# Minibinder design against Roseburia YfiN

The target was the probable diguanylate cyclase YfiN from Roseburia.

Target sequence: MDDMTGLYSKNKLLETVEHMEPKERPVAVIYWDINQLKYVNDTFGHLYGDQLIAKIAGSIRAAVTSEETNAYRYGGDEFLMIIPDGTQEIAEDVIEKWRQVMKPIQKNSEIPVSASVGYAVGKYENIMELIEIADQRMYKDKQLRRQ

Starting binder sequence: MSELEREIEELLEEIRESGEKLLEEGDPTPEELRALAYMILIEFQADNPESFREFREVKRRIDRIADAILAERQ

Backbone model:
């Protein structure tokens, strides 16, 4: 478990991926990347950078809607959610709930608090491909939002 | 009652009071009320990282508080 965020670690994610059964089970994957973490660290200091990370992680945890859905800190500024039996509708609903939680957080914050997001839907057997697709869609989202 | 448990009870009371005030002073959607409640939780956890172990249970209690507030809407 990641001590800063209380999310599962990347190692826990990789362990989970290795044991996913049954192979044909549907799944949704959501991928986030924190915007402007370097800017916040450089301008406001690392304490504020840590607060940014914690607030994004908390907002993701608040959007978790089922006991089988888990969220992971995939990197320093990257997060992943795996939703067993997830569909396009479920993934989009989670993202919309997450955006609603982000609104008051950003309004109340002295620093920019935002993240880019993308998702993919498929089967357990393709989970690593789905993670890659979600990452690519998150990157496209980052370009469209212009930070 | 432990110090963390006391802080969680104070957090839940803050959420109840803030939610009731929002309902009294505005016309929030259910989603807006829940977003306010979750923001309060998230800011608490940023200052109290060990509290993440109780996150799912605290969130369930917050959801019940939000439901109760919305049920009282006239």
């Amino acid at each position: 478990m990641d001590d800063m965020t209380g999310l599962y670690s990347k190692n826990k994610l990789l362990e989970t991926v290795e044991h996913m059964e049954p192979k044909e089970r549907p799944v949704a994957v959501i991928y986030w990347d924190i915007n402007q973490l370097k800017y916040v660290n450089d301008t406001f200091g690392h304490l504020y950078g840590d607060q940014l990370i914690a607030k994004i992680a908390g907002s993701i945890r608040a959007a978790v809607t089922s006991e089988e859905t888990n969220a992971y800190r995939y990197g320093g500024d990257e997060f992943l959610m795996i939703i067993p039996d997830g569909t396009q509708e479920i993934a989009e609903d989670v993202i919309e709930k997450w955006r609603q939680v982000m609104k008051p957080i950003q309004k109340n914050s002295e620093i920019p608090v935002s993240a880019s997001v993308g998702y993919a839907v498929g089967k357990y057997e393709n989970i690593m491909e789905l993670i890659e697709i979600a990452d690519q869609r998150m990157y496209k989202d980052k370009q469209l939002r212009r930070q | 009652m432990s110090e963390l448990e006391r802080e969680i009870e104070e957090l839940l009371e803050e959420i109840r009071e803030s939610g009731e005030k929002l309902l009294e002073e505005g016309d929030p959607t259910p989603e807006e009320l829940r977003a306010l409640a979750y923001m309060i939780l998230i800011e608490f956890q940023a200052d109290n990282p060990e509290s993440f172990r109780e996150f799912r249970e605290v969130k369930r209690r917050i959801d019940r508080i939000a439901d109760a507030i919305l049920a009282e809407r006239q």

All structures and outcomes here were computed, with each verdict resting on a predicted interface rather than an experiment.

## Mutant 1

Ala35Ile/Ile42Trp/Arg56Asn gave far lower predicted affinity than the starting design, which remained the baseline. The mutant could not be placed confidently. On binder helix 2, Ala35 had touched target Pro104, and Ile42 had nestled among target Lys55, Gly58, Ser59 and Ile105. Tryptophan may have been too bulky for that space.

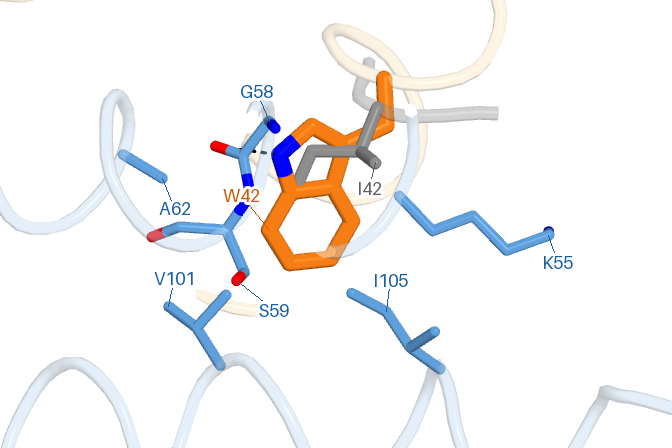
Ile42Trp near target Lys55, Gly58, Ser59 and Ile105, with the old side chain gray, the new one orange and target residues blue. In every panel, a dashed line is a polar contact in that particular model; the text counts only contacts that most of the models share.

## Mutant 2

Leu22Tyr/Ala35Asn/Phe52Asn raised predicted affinity and became the baseline. On helix 3, Phe52 had lain against target Met1 and Gly6. Asn52 kept the Gly6 contact and a backbone hydrogen bond to target Arg61, while adding bonds to Arg61 and the target Asp3 backbone. A small amide plausibly suited these polar partners. Position 35 shifted from target Pro104 to Gln100 and Val101, while position 22 stayed off the interface. No mutation could be credited alone.

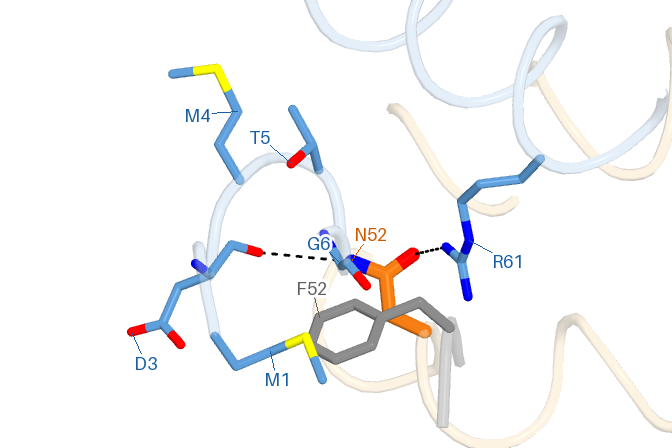
Phe52Asn with target Met1, Asp3, Gly6 and Arg61.

## Mutant 3

With Glu14Arg/Gln45Asp/Arg56Ala, predicted affinity was essentially unchanged, and the baseline was kept. None of the original residues had steadily contacted the target. Asp45 on helix 2 formed a salt bridge with target Arg61, but binder Asn52 lost a hydrogen bond to that arginine, so the changes may have cancelled.

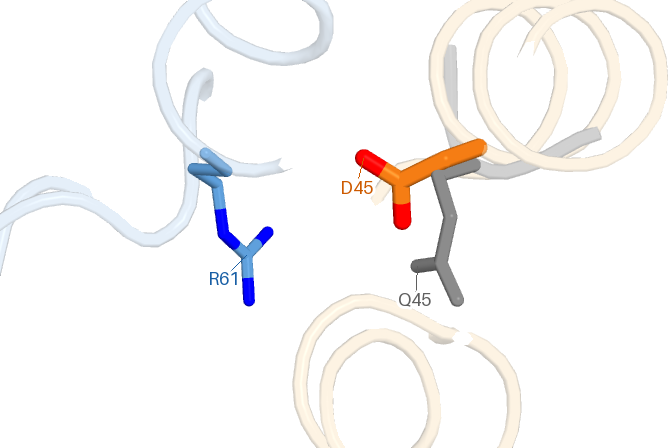
Gln45Asp beside target Arg61.

## Mutant 4

Predicted affinity fell sharply for Glu43Lys/Lys59Glu/Arg60Tyr, which yielded no reliable complex and was dropped. Glu43 on helix 2 had hydrogen-bonded to target Asn108. Lys59 on helix 3 had touched target Ala62 and bonded to the Val64 backbone, while binder Arg60 had no stable partner. Either charge reversal could have hurt: glutamate cannot donate to a backbone carbonyl, and Lys43 might repel target Lys55.

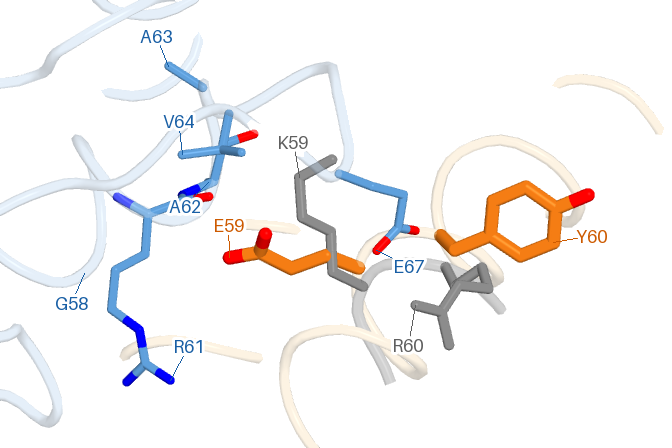
Lys59Glu/Arg60Tyr laid onto the earlier design's pose, near target Arg61, Ala62, Val64 and Glu67.

## Mutant 5

Tyr38Ala/Met39Gly/Glu43Lys also had much lower predicted affinity and was set aside, with no dependable placement. On helix 2, Tyr38 had covered target Ala62 and Val101, and Met39 had reached target Pro104, Ile105 and Asn108. Truncating both probably left this largely nonpolar patch uncovered, and glycine tends to destabilize helices. The recurring Glu43Lys was another possible cause.

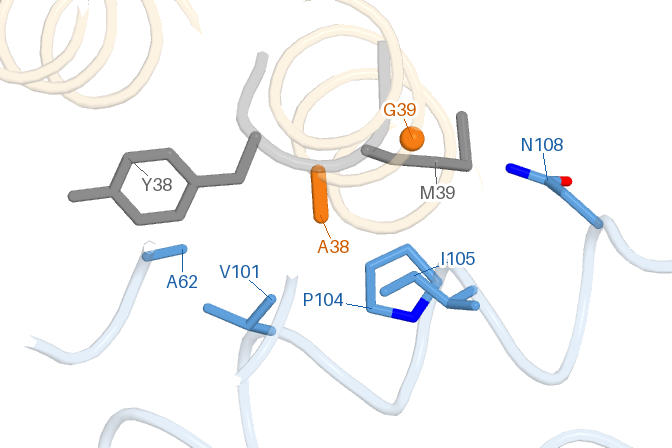
Met39Gly/Tyr38Ala facing target Ala62, Val101, Pro104, Ile105 and Asn108.

## Mutant 6

Predicted affinity was higher with Asp47Gly/Glu50Leu/Arg53Glu, which became the baseline. Gly47 gave up a hydrogen bond to target Gln51, and position 53 stayed out of contact. In the loop between helices 2 and 3, Leu50 and Ser51 gained backbone hydrogen bonds to target Arg61. Binder Gln45 also bonded to the target Ala54 backbone. The loop may have settled more favorably, outweighing losses that included binder Tyr38's contact with target Val101 and binder Asn52's bond to target Asp3.

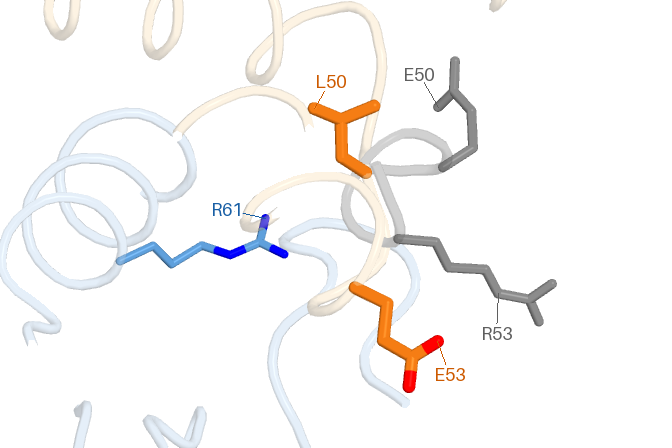
Glu50Leu/Arg53Glu near target Arg61, with the old binder laid onto the new pose.

## Mutant 7

Glu43His/Ser51Tyr/Phe55His lowered predicted affinity greatly and was not kept. Its position on the target was uncertain. Glu43 had by then only grazed target Lys55, while Ser51 bonded through its backbone to target Arg61. Phe55 on helix 3 had rested against target Arg61 and Ala62, where the more polar histidine may have fitted poorly. Tyrosine might also have crowded the loop.

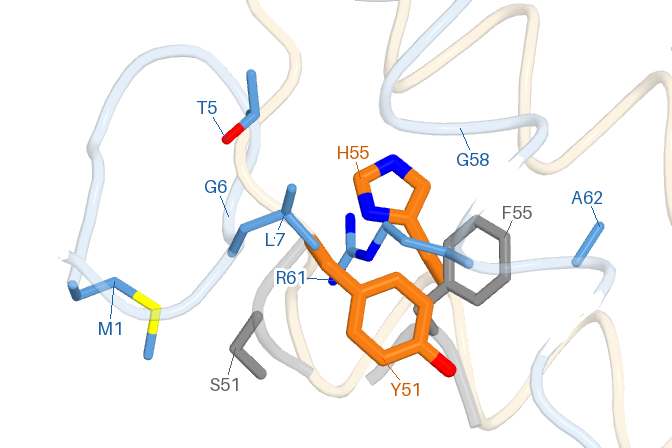
Ser51Tyr/Phe55His laid onto the earlier design's pose, near target Gly6, Arg61 and Ala62.

## Mutant 8

Met39Leu/Ala46Ile/Lys59Arg had lower predicted affinity, so the baseline stood. Leu39 kept methionine's partners, and Ile46 on helix 2 reached target Lys55, where alanine had only brushed target Ala54. Arg59 replaced lysine's contact with target Ala62 with hydrogen bonds to the Ala62 and Val64 backbones, but approached the like-charged target Lys97. That repulsion, or the loss of a bond between binder Gln45 and target Arg61, may have outweighed the gains.

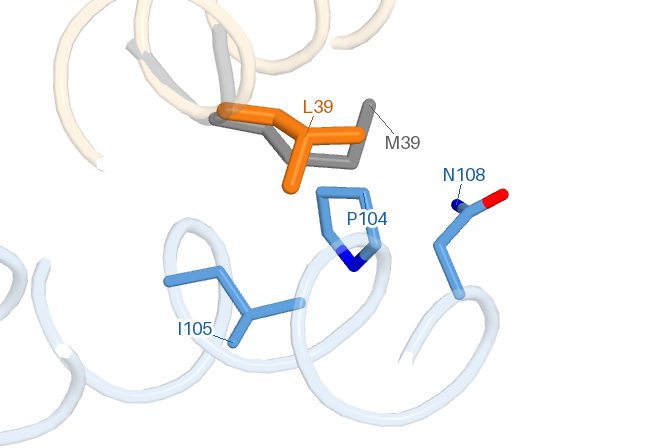
Met39Leu against target Pro104, Ile105 and Asn108.

## Mutant 9

For Asn35Met/Ile42Phe/Leu50Phe, predicted affinity was far lower, and the mutant was discarded without a trustworthy pose. Asn35 had touched target Val101, and the Leu50 backbone had bonded to target Arg61. As in mutant 1, an aromatic ring had replaced Ile42, again suggesting limited room over target Gly58 and Ser59, though the accompanying mutations prevented firm attribution.

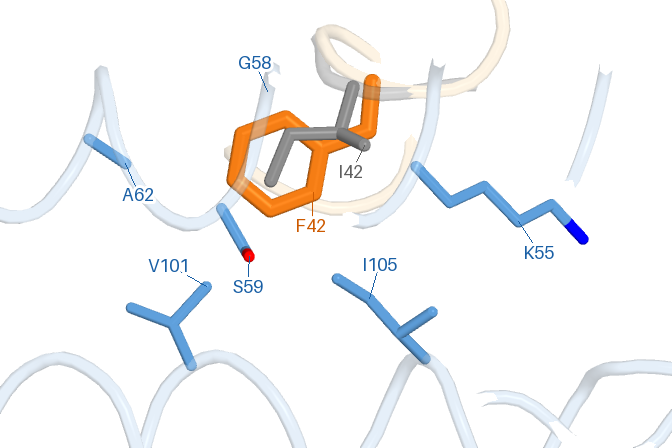
Ile42Phe among target Lys55, Gly58, Ser59 and Ile105.

## Mutant 10

Ala37Leu/Glu43Asp/Ala68Glu gave higher predicted affinity and was adopted as the baseline. Asp43 formed a salt bridge with target Lys55, which glutamate had hardly reached. The shorter side chain may have positioned its carboxylate better. Positions 37 and 68 made no lasting target contact before or after, although indirect effects on the binder's helices could not be excluded.

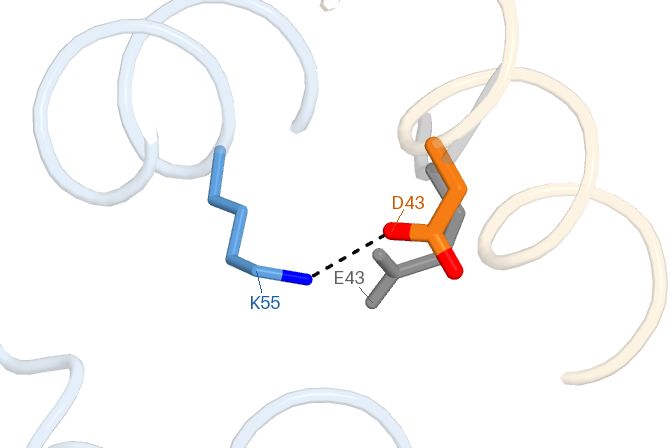
Glu43Asp beside target Lys55.

## Mutant 11

Asn35Met/Ala46Val/Phe55Tyr brought a large drop in predicted affinity and was not carried forward. Met35 traded target Gln100 for Lys97, Val46 pressed against target Gln51, Ala54 and Lys55, and Tyr55 lost target Ala62. Binder Asp43's salt bridge and Gln45's bond to the target Ala54 backbone both disappeared. The larger side chains may have nudged the binder out of register.

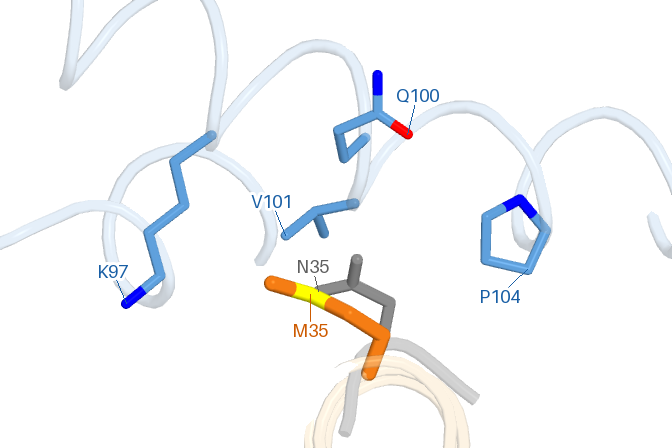
Asn35Met with target Lys97, Gln100, Val101 and Pro104.

## Mutant 12

Predicted affinity was much lower for Tyr38Val/Met39Gln/Leu50Ala, leaving the baseline in place. Val38 scarcely reached target Ala62, which tyrosine had covered. Gln39 retained methionine's contacts and added a hydrogen bond to target Asn108, while Ala50 kept the backbone bond to target Arg61. However, binder Gln45 lost its bonds to target Ala54 and Arg61. One new polar contact apparently could not offset these losses and the reduced nonpolar surface.

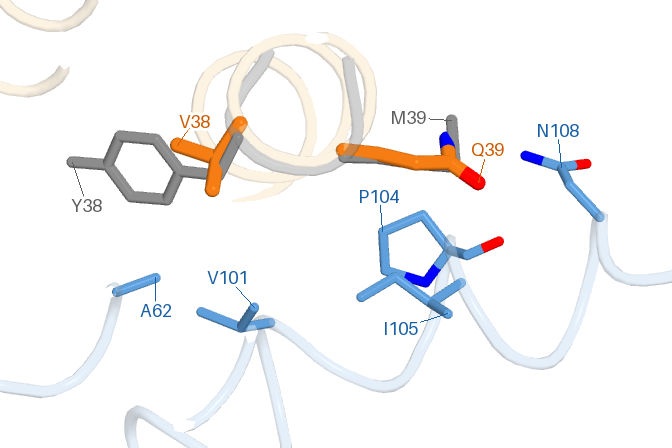
Met39Gln/Tyr38Val facing target Ala62, Val101, Pro104, Ile105 and Asn108.

## Mutant 13

Asn52Arg/Phe55Ile/Arg56Ala was rejected with far lower predicted affinity and no credible pose. Asn52 had touched target Tyr8 and bonded to Arg61, so arginine there risked repulsion. Ile55 removed the ring lying against target Arg61 and Ala62. Arg56Ala had been tolerated in mutant 3, but Arg56 had since gained a hydrogen bond to the target Thr69 backbone, which alanine's side chain could not make.

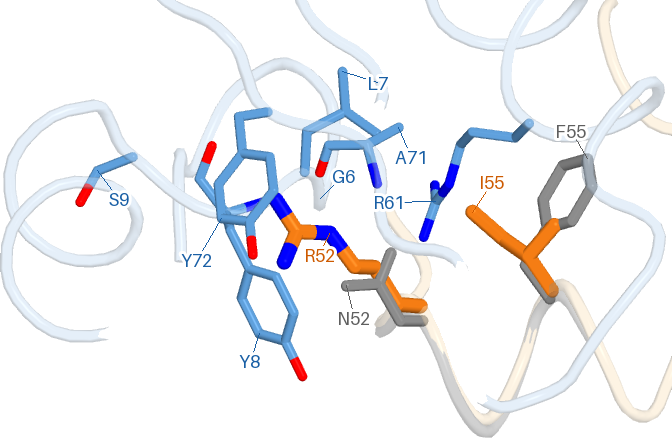
Asn52Arg/Phe55Ile laid onto the earlier design's pose, near target Gly6, Tyr8 and Arg61.

## Mutant 14

With Asp43Glu/Leu50Ala/Lys59Arg, predicted affinity dropped steeply, and the baseline was retained. Glu43 still paired with target Lys55, Ala50 kept its backbone bond, and Arg59 added bonds to the backbones of target Arg61, Ala62 and Val64. Binder Ile42 lost target Ser59, and binder Gln45 again lost target Ala54. These contact changes did not fully explain so large a fall.

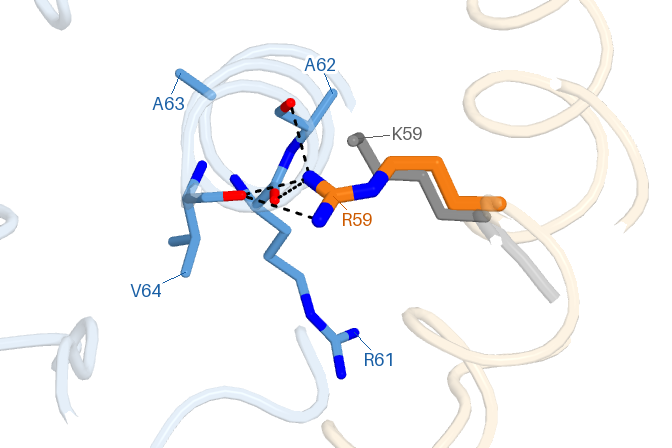
Lys59Arg along target Arg61, Ala62, Ala63 and Val64.

## Mutant 15

Pro49Asp/Leu50Asn/Arg56Glu had far lower predicted affinity and went no further. Asp49, like proline, only skimmed target Asp3 and Met4. Asn50 lost the backbone bond to target Arg61, Glu56 lost the bond to target Thr69, and binder Gln45 lost both its hydrogen bonds. Replacing the rigid proline and its neighboring leucine may have loosened the loop.

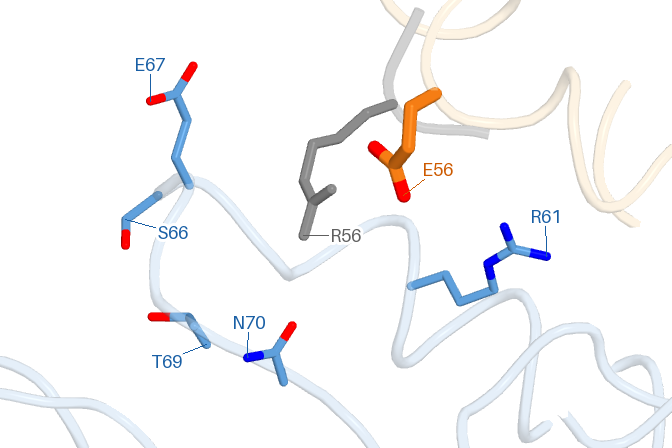
Arg56Glu near target Arg61, Glu67, Thr69 and Asn70.

## Mutant 16

Ile42Thr/Ala46Lys/Arg56Gln lowered predicted affinity substantially and was not adopted. The smaller, more polar Thr42 kept target Lys55 and Gly58 but lost Ser59 and Ile105. Lys46 touched target Gln51 and Ala54 while bringing positive charge close to Lys55. Gln56 bonded to the backbone of target Arg61 instead of Thr69, and binder Gln45 lost target Ala54. Poorer packing and repulsion were both plausible causes.

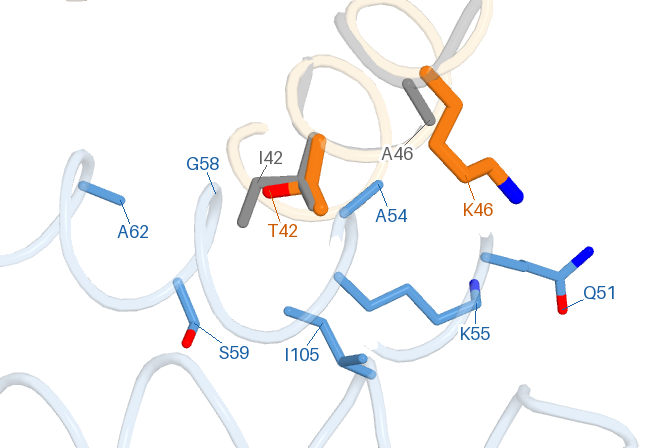
Ile42Thr/Ala46Lys with target Gln51, Ala54, Lys55, Gly58, Ser59 and Ile105.

## The best design and what the predictions favored

Mutant 10 was the best design, carrying the mutations of mutants 2, 6 and 10. Its modelled interface was confident, and its predicted affinity was far higher than that of the starting design.

Final binder sequence: MSELEREIEELLEEIRESGEKYLEEGDPTPEELRNLLYMILIDFQAGNPLSNEEFREVKRRIDRIADEILAERQ

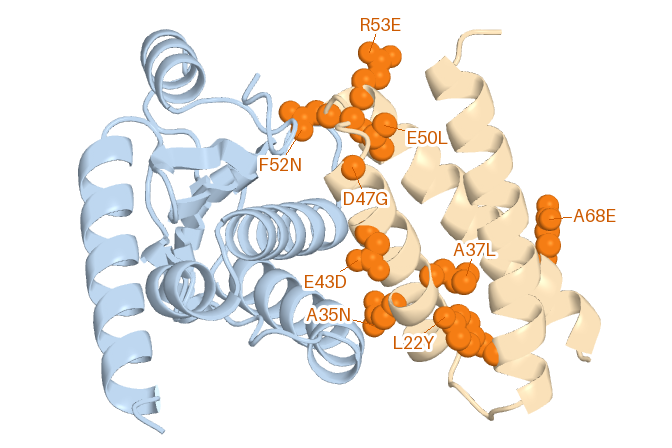
The final complex, with the target pale blue, the binder pale orange and side chains that differ from the start as orange spheres.

Mutations were always made together, so preferences at single positions remained inferences. The predictions favored substantial nonpolar side chains across the target's helices: binder Tyr38 over target Ala62, Met39 against target Pro104, Ile105 and Asn108, and Phe55 against target Arg61 and Ala62. Binder position 42, over target Gly58, seemed to need isoleucine's intermediate size. At the edges, the favored binder residues were Asn35 beside target Gln100 and Val101, an acidic Asp43 opposite target Lys55, and a small Ala46.

The polar interface centered on target Arg61, held by binder Gln45, Asn52 and the backbones of Leu50 and Ser51. Leucine was favored at 50 even though its hydrogen bond came from the backbone. Binder Arg56 bonded to the target Thr69 backbone, and Lys59 lay against target Ala62. Binder Gln45's bond to the target Ala54 backbone was a useful sign, vanishing in every mutant after the tenth that could be placed.

The predictions argued against aromatic residues at binder position 42, truncation at 38 or 39, larger residues at 46, and replacement of Phe55 or Lys59. They also disfavored positive charge near target Lys55 or at binder position 52, and added contacts that came at the expense of Gln45's hydrogen bonds.